Editing a nanobody against topoisomerase II

The starting design is a 118-residue nanobody that sits against strands, a loop and a helix of topoisomerase II from Gammaproteobacteria. The target sequence may represent just one domain of the enzyme.

Target sequence: MKQFHFSISLTPQEFKLAYSGSVKHVIVLTDEGSRVQIPVMRLQPFLLPNGVFGRFRLIIDHNNKFVRLERL

Starting design: EVQLVESGGGLVQPGGSLTLSCAASGSTSGIYQMAWYRQAPGKKRELVAGIYGNDLISYADSVKGRFTISRDNAKNSVYLQMNSLRAEDTAVYYCAVAVNSFRGDDHWGQGTLVTVSS

This is the structural model for those sequences.
Amino acid sequence: MKQFHFSISLTPQEFKLAYSGSVKHVIVLTDEGSRVQIPVMRLQPFLLPNGVFGRFRLIIDHNNKFVRLERL
Amino acid sequence: EVQLVESGGGLVQPGGSLTLSCAASGSTSGIYQMAWYRQAPGKKRELVAGIYGNDLISYADSVKGRFTISRDNAKNSVYLQMNSLRAEDTAVYYCAVAVNSFRGDDHWGQGTLVTVSS
Repeated sequence: MKQFHFSISLTPQEFKLAYSGSVKHVIVLTDEGSRVQIPVMRLQPFLLPNGVFGRFRLIIDHNNKFVRLERL
Repeated sequence: EVQLVESGGGLVQPGGSLTLSCAASGSTSGIYQMAWYRQAPGKKRELVAGIYGNDLISYADSVKGRFTISRDNAKNSVYLQMNSLRAEDTAVYYCAVAVNSFRGDDHWGQGTLVTVSS
């Protein structure tokens, strides 16, 4: 399994904008400087009144399929 | 288009200090993330410190307590104060900015070399 570490800081308005877009994902820079794409639906469990923010770990399998997203 | 100008690198003795600066210019409205990465010879690039929207700040474990990231929004500039430098901090340091947090519109500076040697 592969792991990626990164920060997310989205206001409620930015979350709504990403969720309402035709592609419905966010792209973040990881701690290694690579880009990972996260479907906005995977972020919804972490949405608070002030938005989605904090440190996260994305876990994918060897075929690059989503396994889980954890807030650190 | 966003242009980044890094400065402040150089040769310093162990225990010394340096301040890195990065000024963003051009189409700078909507800058969401400003960060410093570094890459030492033969190693993968790593995040050193980042400032994100809503003033979220993150540091690599290896620099916590020694490095401080800050920004000046009026100048679209980000700074890295590096104290108590060690030989393992030797690397090329890159400034990175991301515009629009959900489109992957990131820009990178050319890098500034920091050498920590006796």

Numbering runs sequentially along each chain and follows no antibody scheme. Residues belong to the binder unless marked as the target's. All structures and binding outcomes here are computed predictions, with no experimental measurements behind them.

Among the binder's complementarity-determining regions (CDRs), CDR2 places Tyr52, Gly53 and Leu56 against target Ser7, Ser9 and Gly54, respectively. In CDR3, Phe102 leans on the target's helix, while Gly104 and Asp106 engage target Arg35. Framework residues Tyr37, Leu47 and Trp108 cover the target's stretch from Leu29 to Gly33. This design is the first running best.

1. Q: Gly53 in CDR2 hydrogen-bonds through its backbone to target Ser9. Is the Gly53Ser variant worth pursuing for binding? A: Not for binding; the prediction is about unchanged, and glycine stays. Serine adds hydrogen bonds to target Ser9, while Leu56 loses touch with target Gly54. The new bonds may do little more than replace bonds to water.

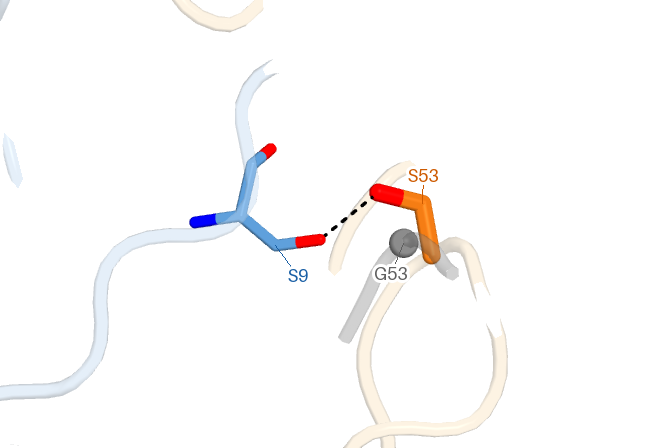
Gly53Ser beside target Ser9, with the old side chain in gray, the new one in orange and target residues in blue. In every panel, a dashed line is a polar contact in that particular model; the description keeps to bonds found in a majority of the models.

2. Q: Asp106 in CDR3 rests against target Leu29 and forms a salt bridge with target Arg35. Is Asp106Gly better, worse or the same as the running best for binding? A: Far worse, by prediction. The binder can no longer be placed reliably on the target. Removing the side chain probably leaves this patch uncovered, and glycine may also loosen the loop.

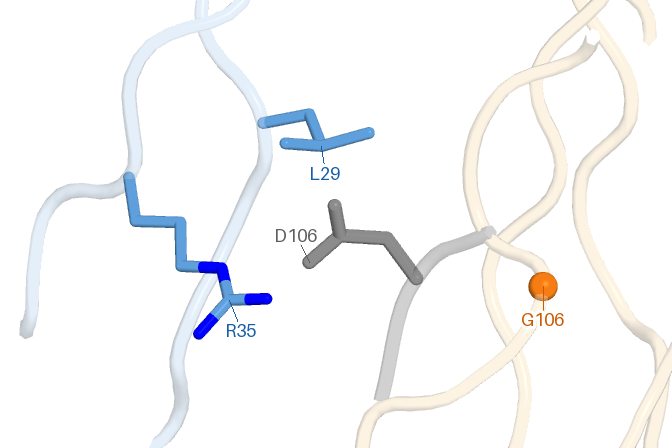
Asp106Gly laid onto the earlier design's pose, with target Leu29 and Arg35.

3. Q: Ser101 in CDR3 only grazes target Leu10, Val26 and Ile27. True or false: Ser101Lys would boost affinity? A: False; predicted affinity stays about level. Lysine lies against target Leu10, forms a salt bridge with target Glu14 and bonds to the backbone of target Ser9. Its own backbone pairs with target Ile27, and Ser58 meets target Arg55. The cost of confining a flexible, charged chain may cancel these gains.

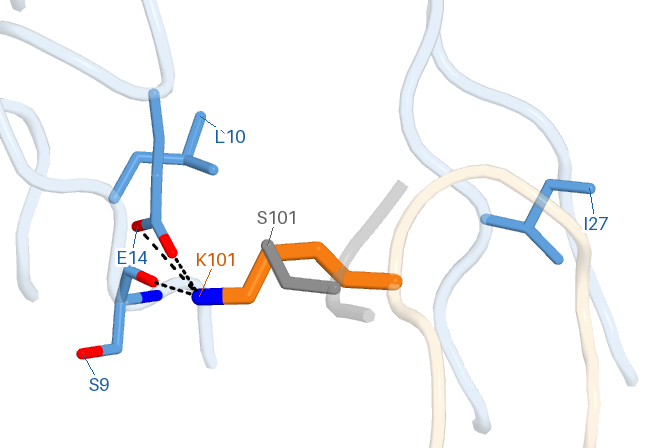
Ser101Lys with target Ser9, Leu10, Glu14 and Ile27.

4. Q: Ser58 in CDR2 brushes target Ser7 and Arg55, while Phe102 lies on target Glu14, Leu17 and Ala18. Is Ser58Leu+Phe102Trp worth pursuing? A: No, it is predicted to bind far worse, with no dependable arrangement of the complex. The larger ring may not fit beside the helix, but either edit could be responsible.

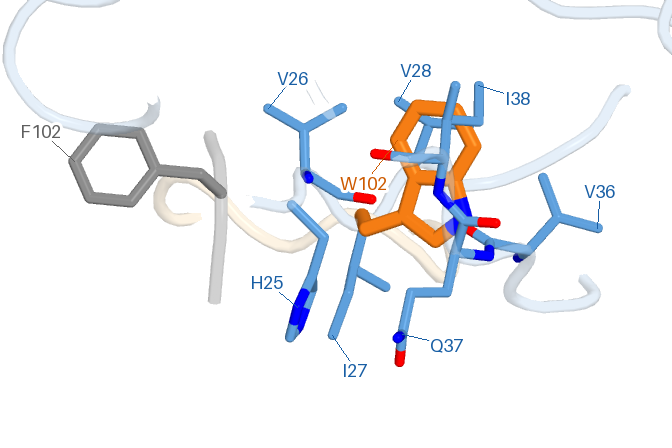
Phe102Trp laid onto the earlier design's pose, with target His25 to Val28 and Val36 to Ile38.

5. Q: Gly53 meets target Ser9 through its backbone alone. Does Gly53Glu bind better, worse or the same as the running best? A: Far worse in the prediction, which settles on no clear binding position. Since serine is tolerated here, the likely trouble is glutamate's greater length or its negative charge, with target Glu14 in the neighborhood.

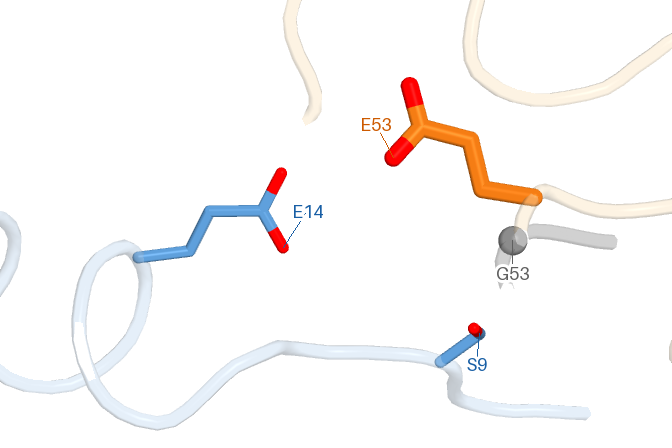
Gly53Glu with target Ser9 and Glu14.

6. Q: Ser101 lies just within reach of target Leu10, Val26 and Ile27. True or false: Ser101Ile would raise affinity? A: True, predicted affinity goes up, and this variant becomes the running best. Isoleucine nestles among target Leu10, Val26 and Val28, and its backbone bonds to that of target Ile27. Elsewhere, Gln33 reaches target Leu29 and Leu56 reaches target Ser9. Lysine makes the same backbone bond without benefit, so the gain probably comes from fitting a nonpolar side chain into a nonpolar patch.

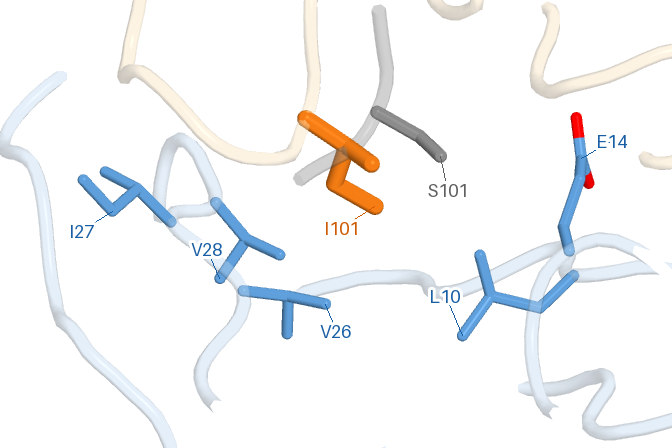
Ser101Ile with target Leu10, Glu14, Val26, Ile27 and Val28.

7. Q: Gln33 in CDR1 now touches target Leu29. Is the Gln33Met variant worth pursuing? A: Yes, it is predicted to bind better, and the edit joins Ser101Ile in the running best. Methionine touches the same leucine, plausibly suiting it better than a polar amide does. Tyr32 moves its hydrogen bond from the backbone of target Ile27 to that of target Ser9. Lys44 gains a salt bridge with target Glu32, and Ser58 a hydrogen bond to target Ser7.

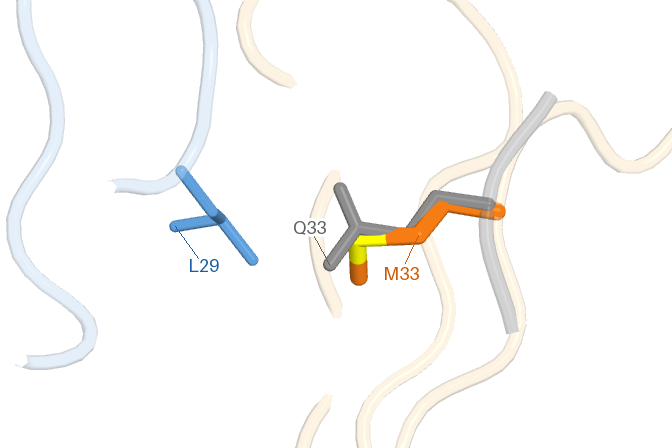
Gln33Met beside target Leu29.

8. Q: Asp106 still contacts target Leu29 and pairs its charge with target Arg35. Is Asp106Ile better, worse or the same for binding? A: About the same, as modelled, so aspartate stays. Isoleucine lies against both residues without a salt bridge. Tyr37 trades target Glu32 for target Leu29, and Ile101 loses target Val28. Set beside the glycine result, this suggests that nonpolar contact can stand in for the charge pair.

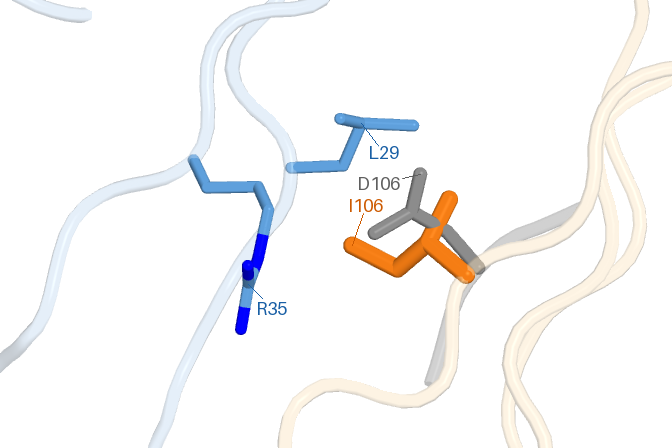
Asp106Ile with target Leu29 and Arg35.

9. Q: Ile101 sits among target Leu10, Val26 and Val28, and Phe102 now covers target Ala18, Val23 and Val26. True or false: Ile101Met+Phe102Ile would boost affinity? A: False; predicted affinity goes down. Met101 keeps the backbone bond but misses target Val28, and Ile102 retains only target Ala18. The hydrogen bonds from Tyr32 and Ser58 also disappear. Thinner coverage of the nonpolar patch is a likely cause, though the two edits cannot be judged separately.

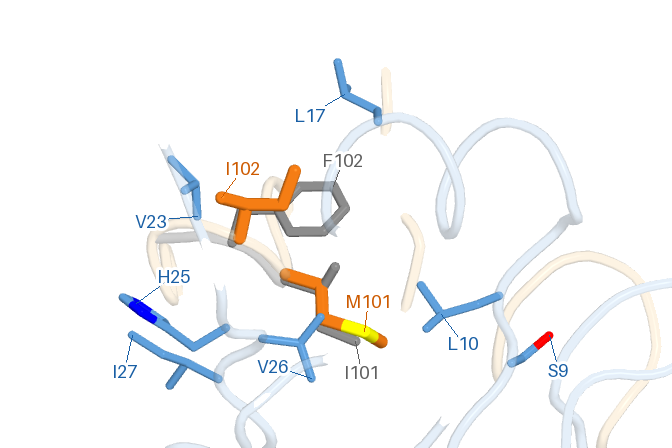
Ile101Met+Phe102Ile with target residues including Leu10, Leu17, Val23 and Val26.

10. Q: Tyr32 in CDR1 hydrogen-bonds to the backbone of target Ser9. Is Tyr32Glu worth pursuing for binding? A: No, it is expected to bind far worse. The glutamate lands close to target Glu14, and the like charges probably repel. Tyr37 and Lys44 let go of target Glu32, Ser58 switches from target Ser7 to target Arg55, and Leu56 picks up target Phe53.

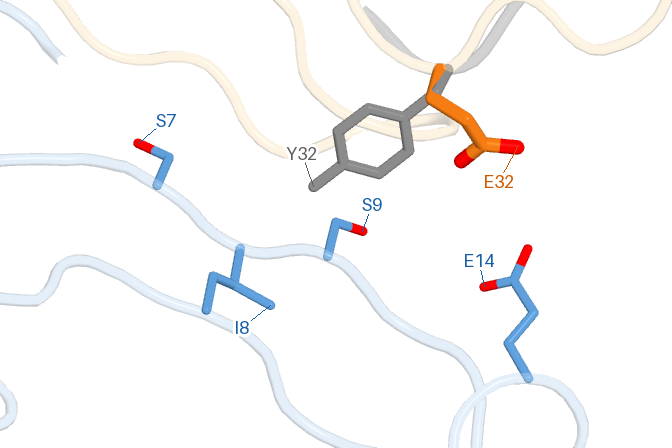
Tyr32Glu with target Ser7, Ile8, Ser9 and Glu14.

11. Q: Met33 rests on target Leu29. Is Met33Ile better, worse or the same as the running best? A: Worse, in predicted binding. Isoleucine still touches the leucine, so that contact alone does not explain the drop. Tyr32 returns from target Ser9 to target Ile27, Ser58 loses target Ser7 and Ile101 loses target Val28, although Phe102 and Asp106 gain contacts. Branching close to the backbone may nudge neighboring residues out of place.

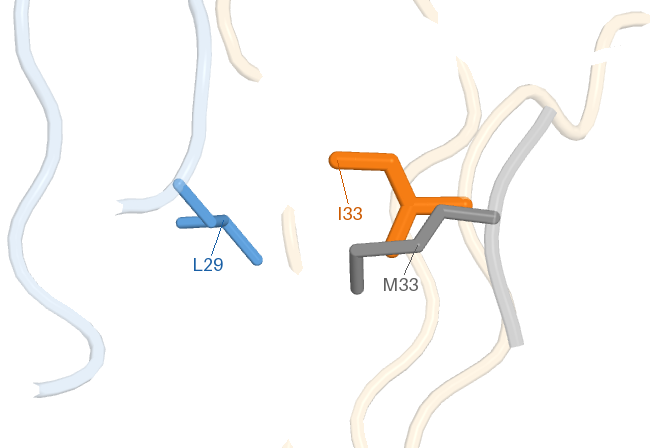
Met33Ile beside target Leu29.

12. Q: Tyr52 lies against target Ser7, and Gly53 now only skims target Ser9. True or false: Tyr52Phe+Gly53Ser would strengthen binding? A: False; predicted affinity falls steeply, and no trustworthy placement emerges. Gly53Ser alone is neutral in the starting design, which casts suspicion on the loss of the tyrosine hydroxyl. However, the surrounding design has changed, and the combination could be at fault.

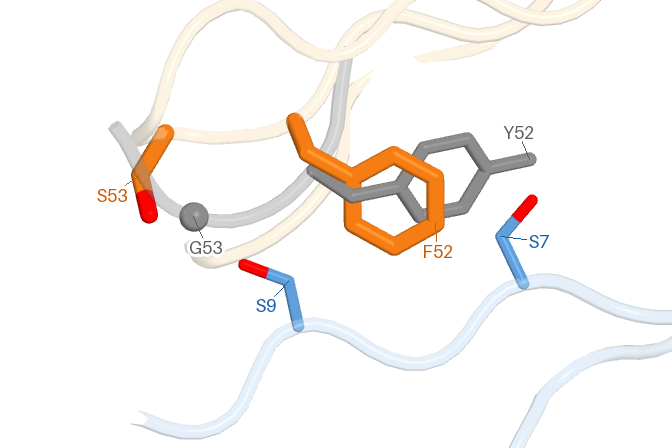
Tyr52Phe+Gly53Ser with target Ser7 and Ser9.

13. Q: Leu56 in CDR2 spans target Ser9 and Gly54, both in strands. Is the Leu56Gln variant worth pursuing? A: No, it is predicted to bind worse. Glutamine stays on target Gly54 and bonds to its backbone, but leaves target Ser9. Gly53, Asn54 and Phe102 gain contacts, while Tyr32 and Ser58 lose their hydrogen bonds. The amide's new bond may not repay the cost of shedding water where leucine offers nonpolar cover.

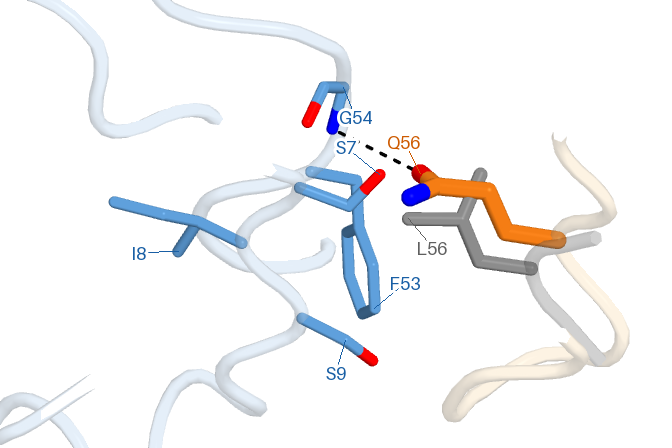
Leu56Gln with target Ser7, Ile8, Ser9, Phe53 and Gly54.

14. Q: Ser58 hydrogen-bonds to target Ser7, while Ala98 in CDR3 has no lasting contact with the target. Is Ser58Trp+Ala98Leu better, worse or the same for binding? A: Better, by prediction, and both edits enter the running best. Trp58 gives up the hydrogen bond and lies against target Arg55, while Leu98 lightly brushes target Ile27, Val28 and Leu29. A broad aromatic ring often suits arginine, and leucine may fill space beside CDR3, but neither edit can take the credit alone.

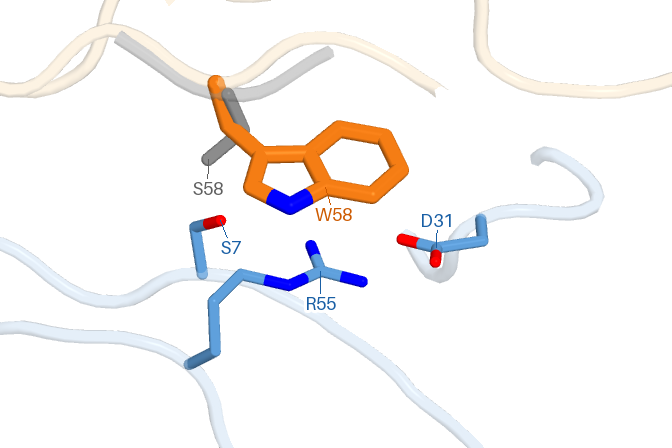
Ser58Trp with target Ser7, Asp31 and Arg55.

15. Q: Arg103 in CDR3 makes only glancing contact with target Ile27. True or false: Arg103Trp would boost affinity? A: False; computed affinity goes down. Tryptophan engages that residue just as faintly, while Phe102 loses target Val23 and Trp108 loses target Leu29. The bulky ring seems to disturb other contacts without finding a surface of its own.

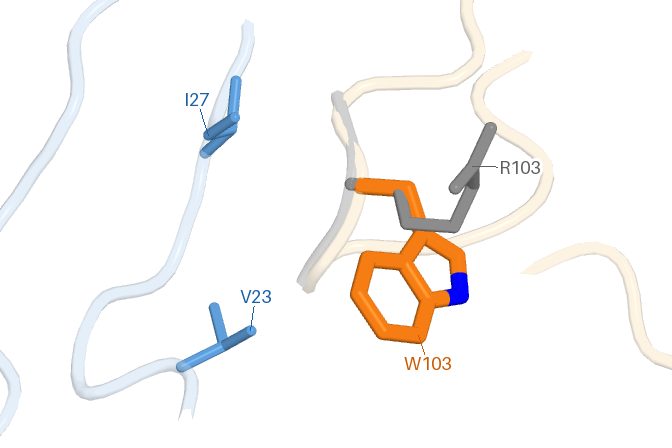
Arg103Trp with target Val23 and Ile27.

16. Q: Leu56 still covers target Ser9 and Gly54. Is Leu56Phe worth pursuing? A: Not for binding, which is predicted to stay about the same, so leucine remains. Phenylalanine keeps both contacts and extends to target Ser7. Together with the glutamine result, this suggests that nonpolar character matters more here than extra size.

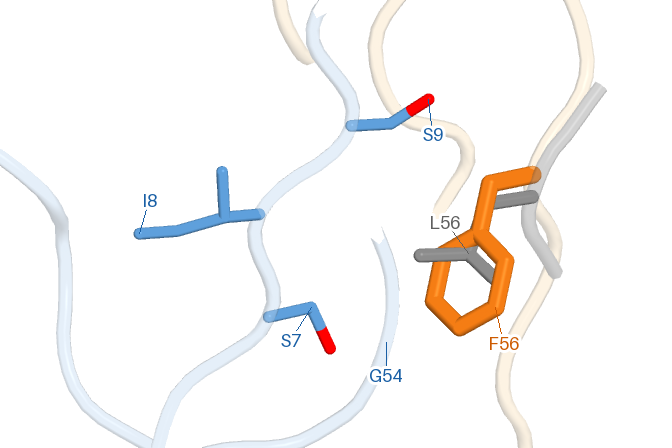
Leu56Phe with target Ser7, Ile8, Ser9 and Gly54.

17. Q: Tyr32 bonds to the backbone of target Ser9, and Asp106 meets target Leu29 and Arg35. Is Tyr32Phe+Asp106Tyr better, worse or the same as the running best? A: Worse, in modelled binding. Phe32 lacks the bonding hydroxyl and instead touches target Glu14, while Tyr106 keeps aspartate's partners without the salt bridge. Tyr37 gains target Leu29, but it and Arg45 lose target Glu32, and Ile101 loses target Val28. Since Asp106Ile does without the salt bridge, the missing hydroxyl at 32 or the bulk at 106 is the likelier cause.

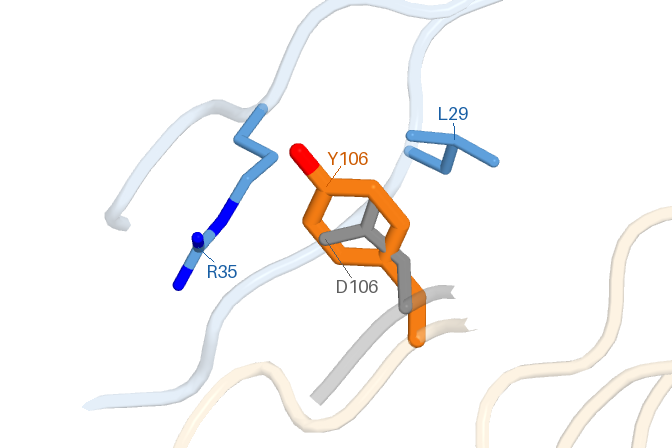
Asp106Tyr with target Leu29 and Arg35.

18. Q: Tyr52 in CDR2 leans on target Ser7. True or false: Tyr52Arg would raise affinity? A: False; predicted affinity drops sharply, even though arginine forms a salt bridge with target Glu14. Met33 loses target Leu29, Leu56 loses target Ser9, and Trp58 moves from target Arg55 to target Ser7. Phe102 and Asp106 add contacts, but the gains apparently cannot make up for the lost tyrosine and the shifted fit.

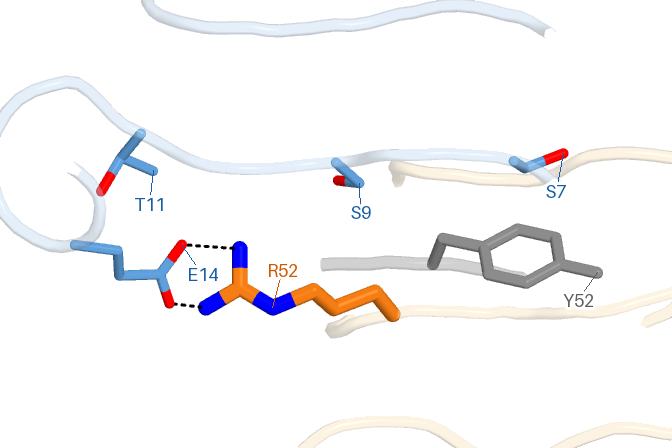
Tyr52Arg with target Ser7, Ser9, Thr11 and Glu14.

19. Q: Ile101 contacts target Leu10, Val26 and Val28, and Phe102 contacts target Ala18, Val23 and Val26. Is Ile101Ala+Phe102Leu worth pursuing? A: No, it is predicted to bind worse. Ala101 keeps only the backbone bond with target Ile27, and Leu102 reaches only target Ala18, while Tyr32 settles against target Ser9. Together, the smaller side chains probably leave too much of the nonpolar patch bare.

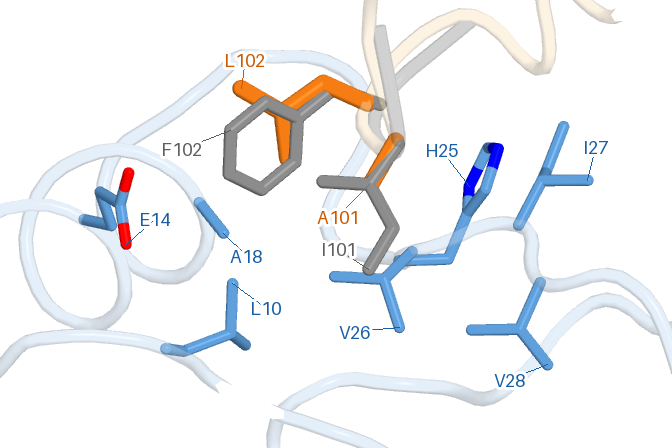
Ile101Ala+Phe102Leu with target residues including Leu10, Ala18, Val26, Ile27 and Val28.

The best design overall is variant 14, which carries Gln33Met+Ser58Trp+Ala98Leu+Ser101Ile and is predicted to bind far better than the starting design.

Final design: EVQLVESGGGLVQPGGSLTLSCAASGSTSGIYMMAWYRQAPGKKRELVAGIYGNDLIWYADSVKGRFTISRDNAKNSVYLQMNSLRAEDTAVYYCAVLVNIFRGDDHWGQGTLVTVSS

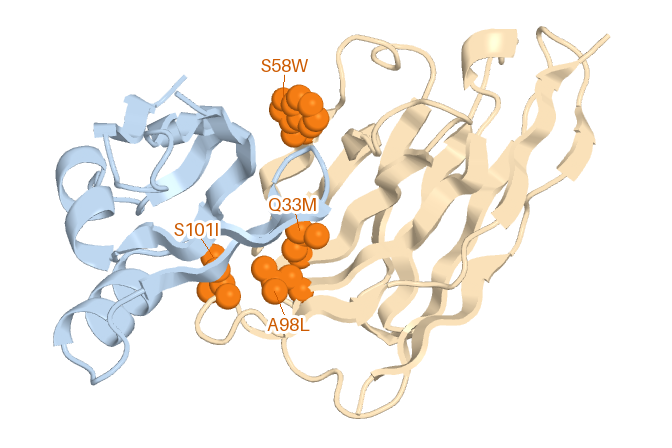
The whole final complex, with the target in pale blue, the binder in pale orange and side chains that differ from the start as orange spheres.

Against this target, the predictions favor well-fitted nonpolar side chains. Isoleucine at 101 and phenylalanine at 102 cover the patch formed by target Leu10, Ala18, Val23, Val26 and Val28. Methionine at 33, against target Leu29, is preferred to glutamine or isoleucine. Position 56 takes leucine or phenylalanine, and Trp58, on target Arg55, is favored in combination with Leu98.

The favored design also keeps Tyr32 bonded to target Ser9, Tyr52 on target Ser7 and a small residue at 53. Position 106 appears to need a side chain that meets target Leu29 and Arg35, with aspartate and isoleucine serving about equally. Framework residues Tyr37, Lys44, Arg45, Leu47 and Trp108 hold the target's stretch from Leu29 to Gly33, although no variant tests them.

The predictions argue against glutamate at 32 or 53, arginine at 52, glutamine at 56, tryptophan at 103, glycine at 106, and shrinking 101 and 102 together. They give little reason to add a hydrogen bond or salt bridge at the expense of the surrounding fit.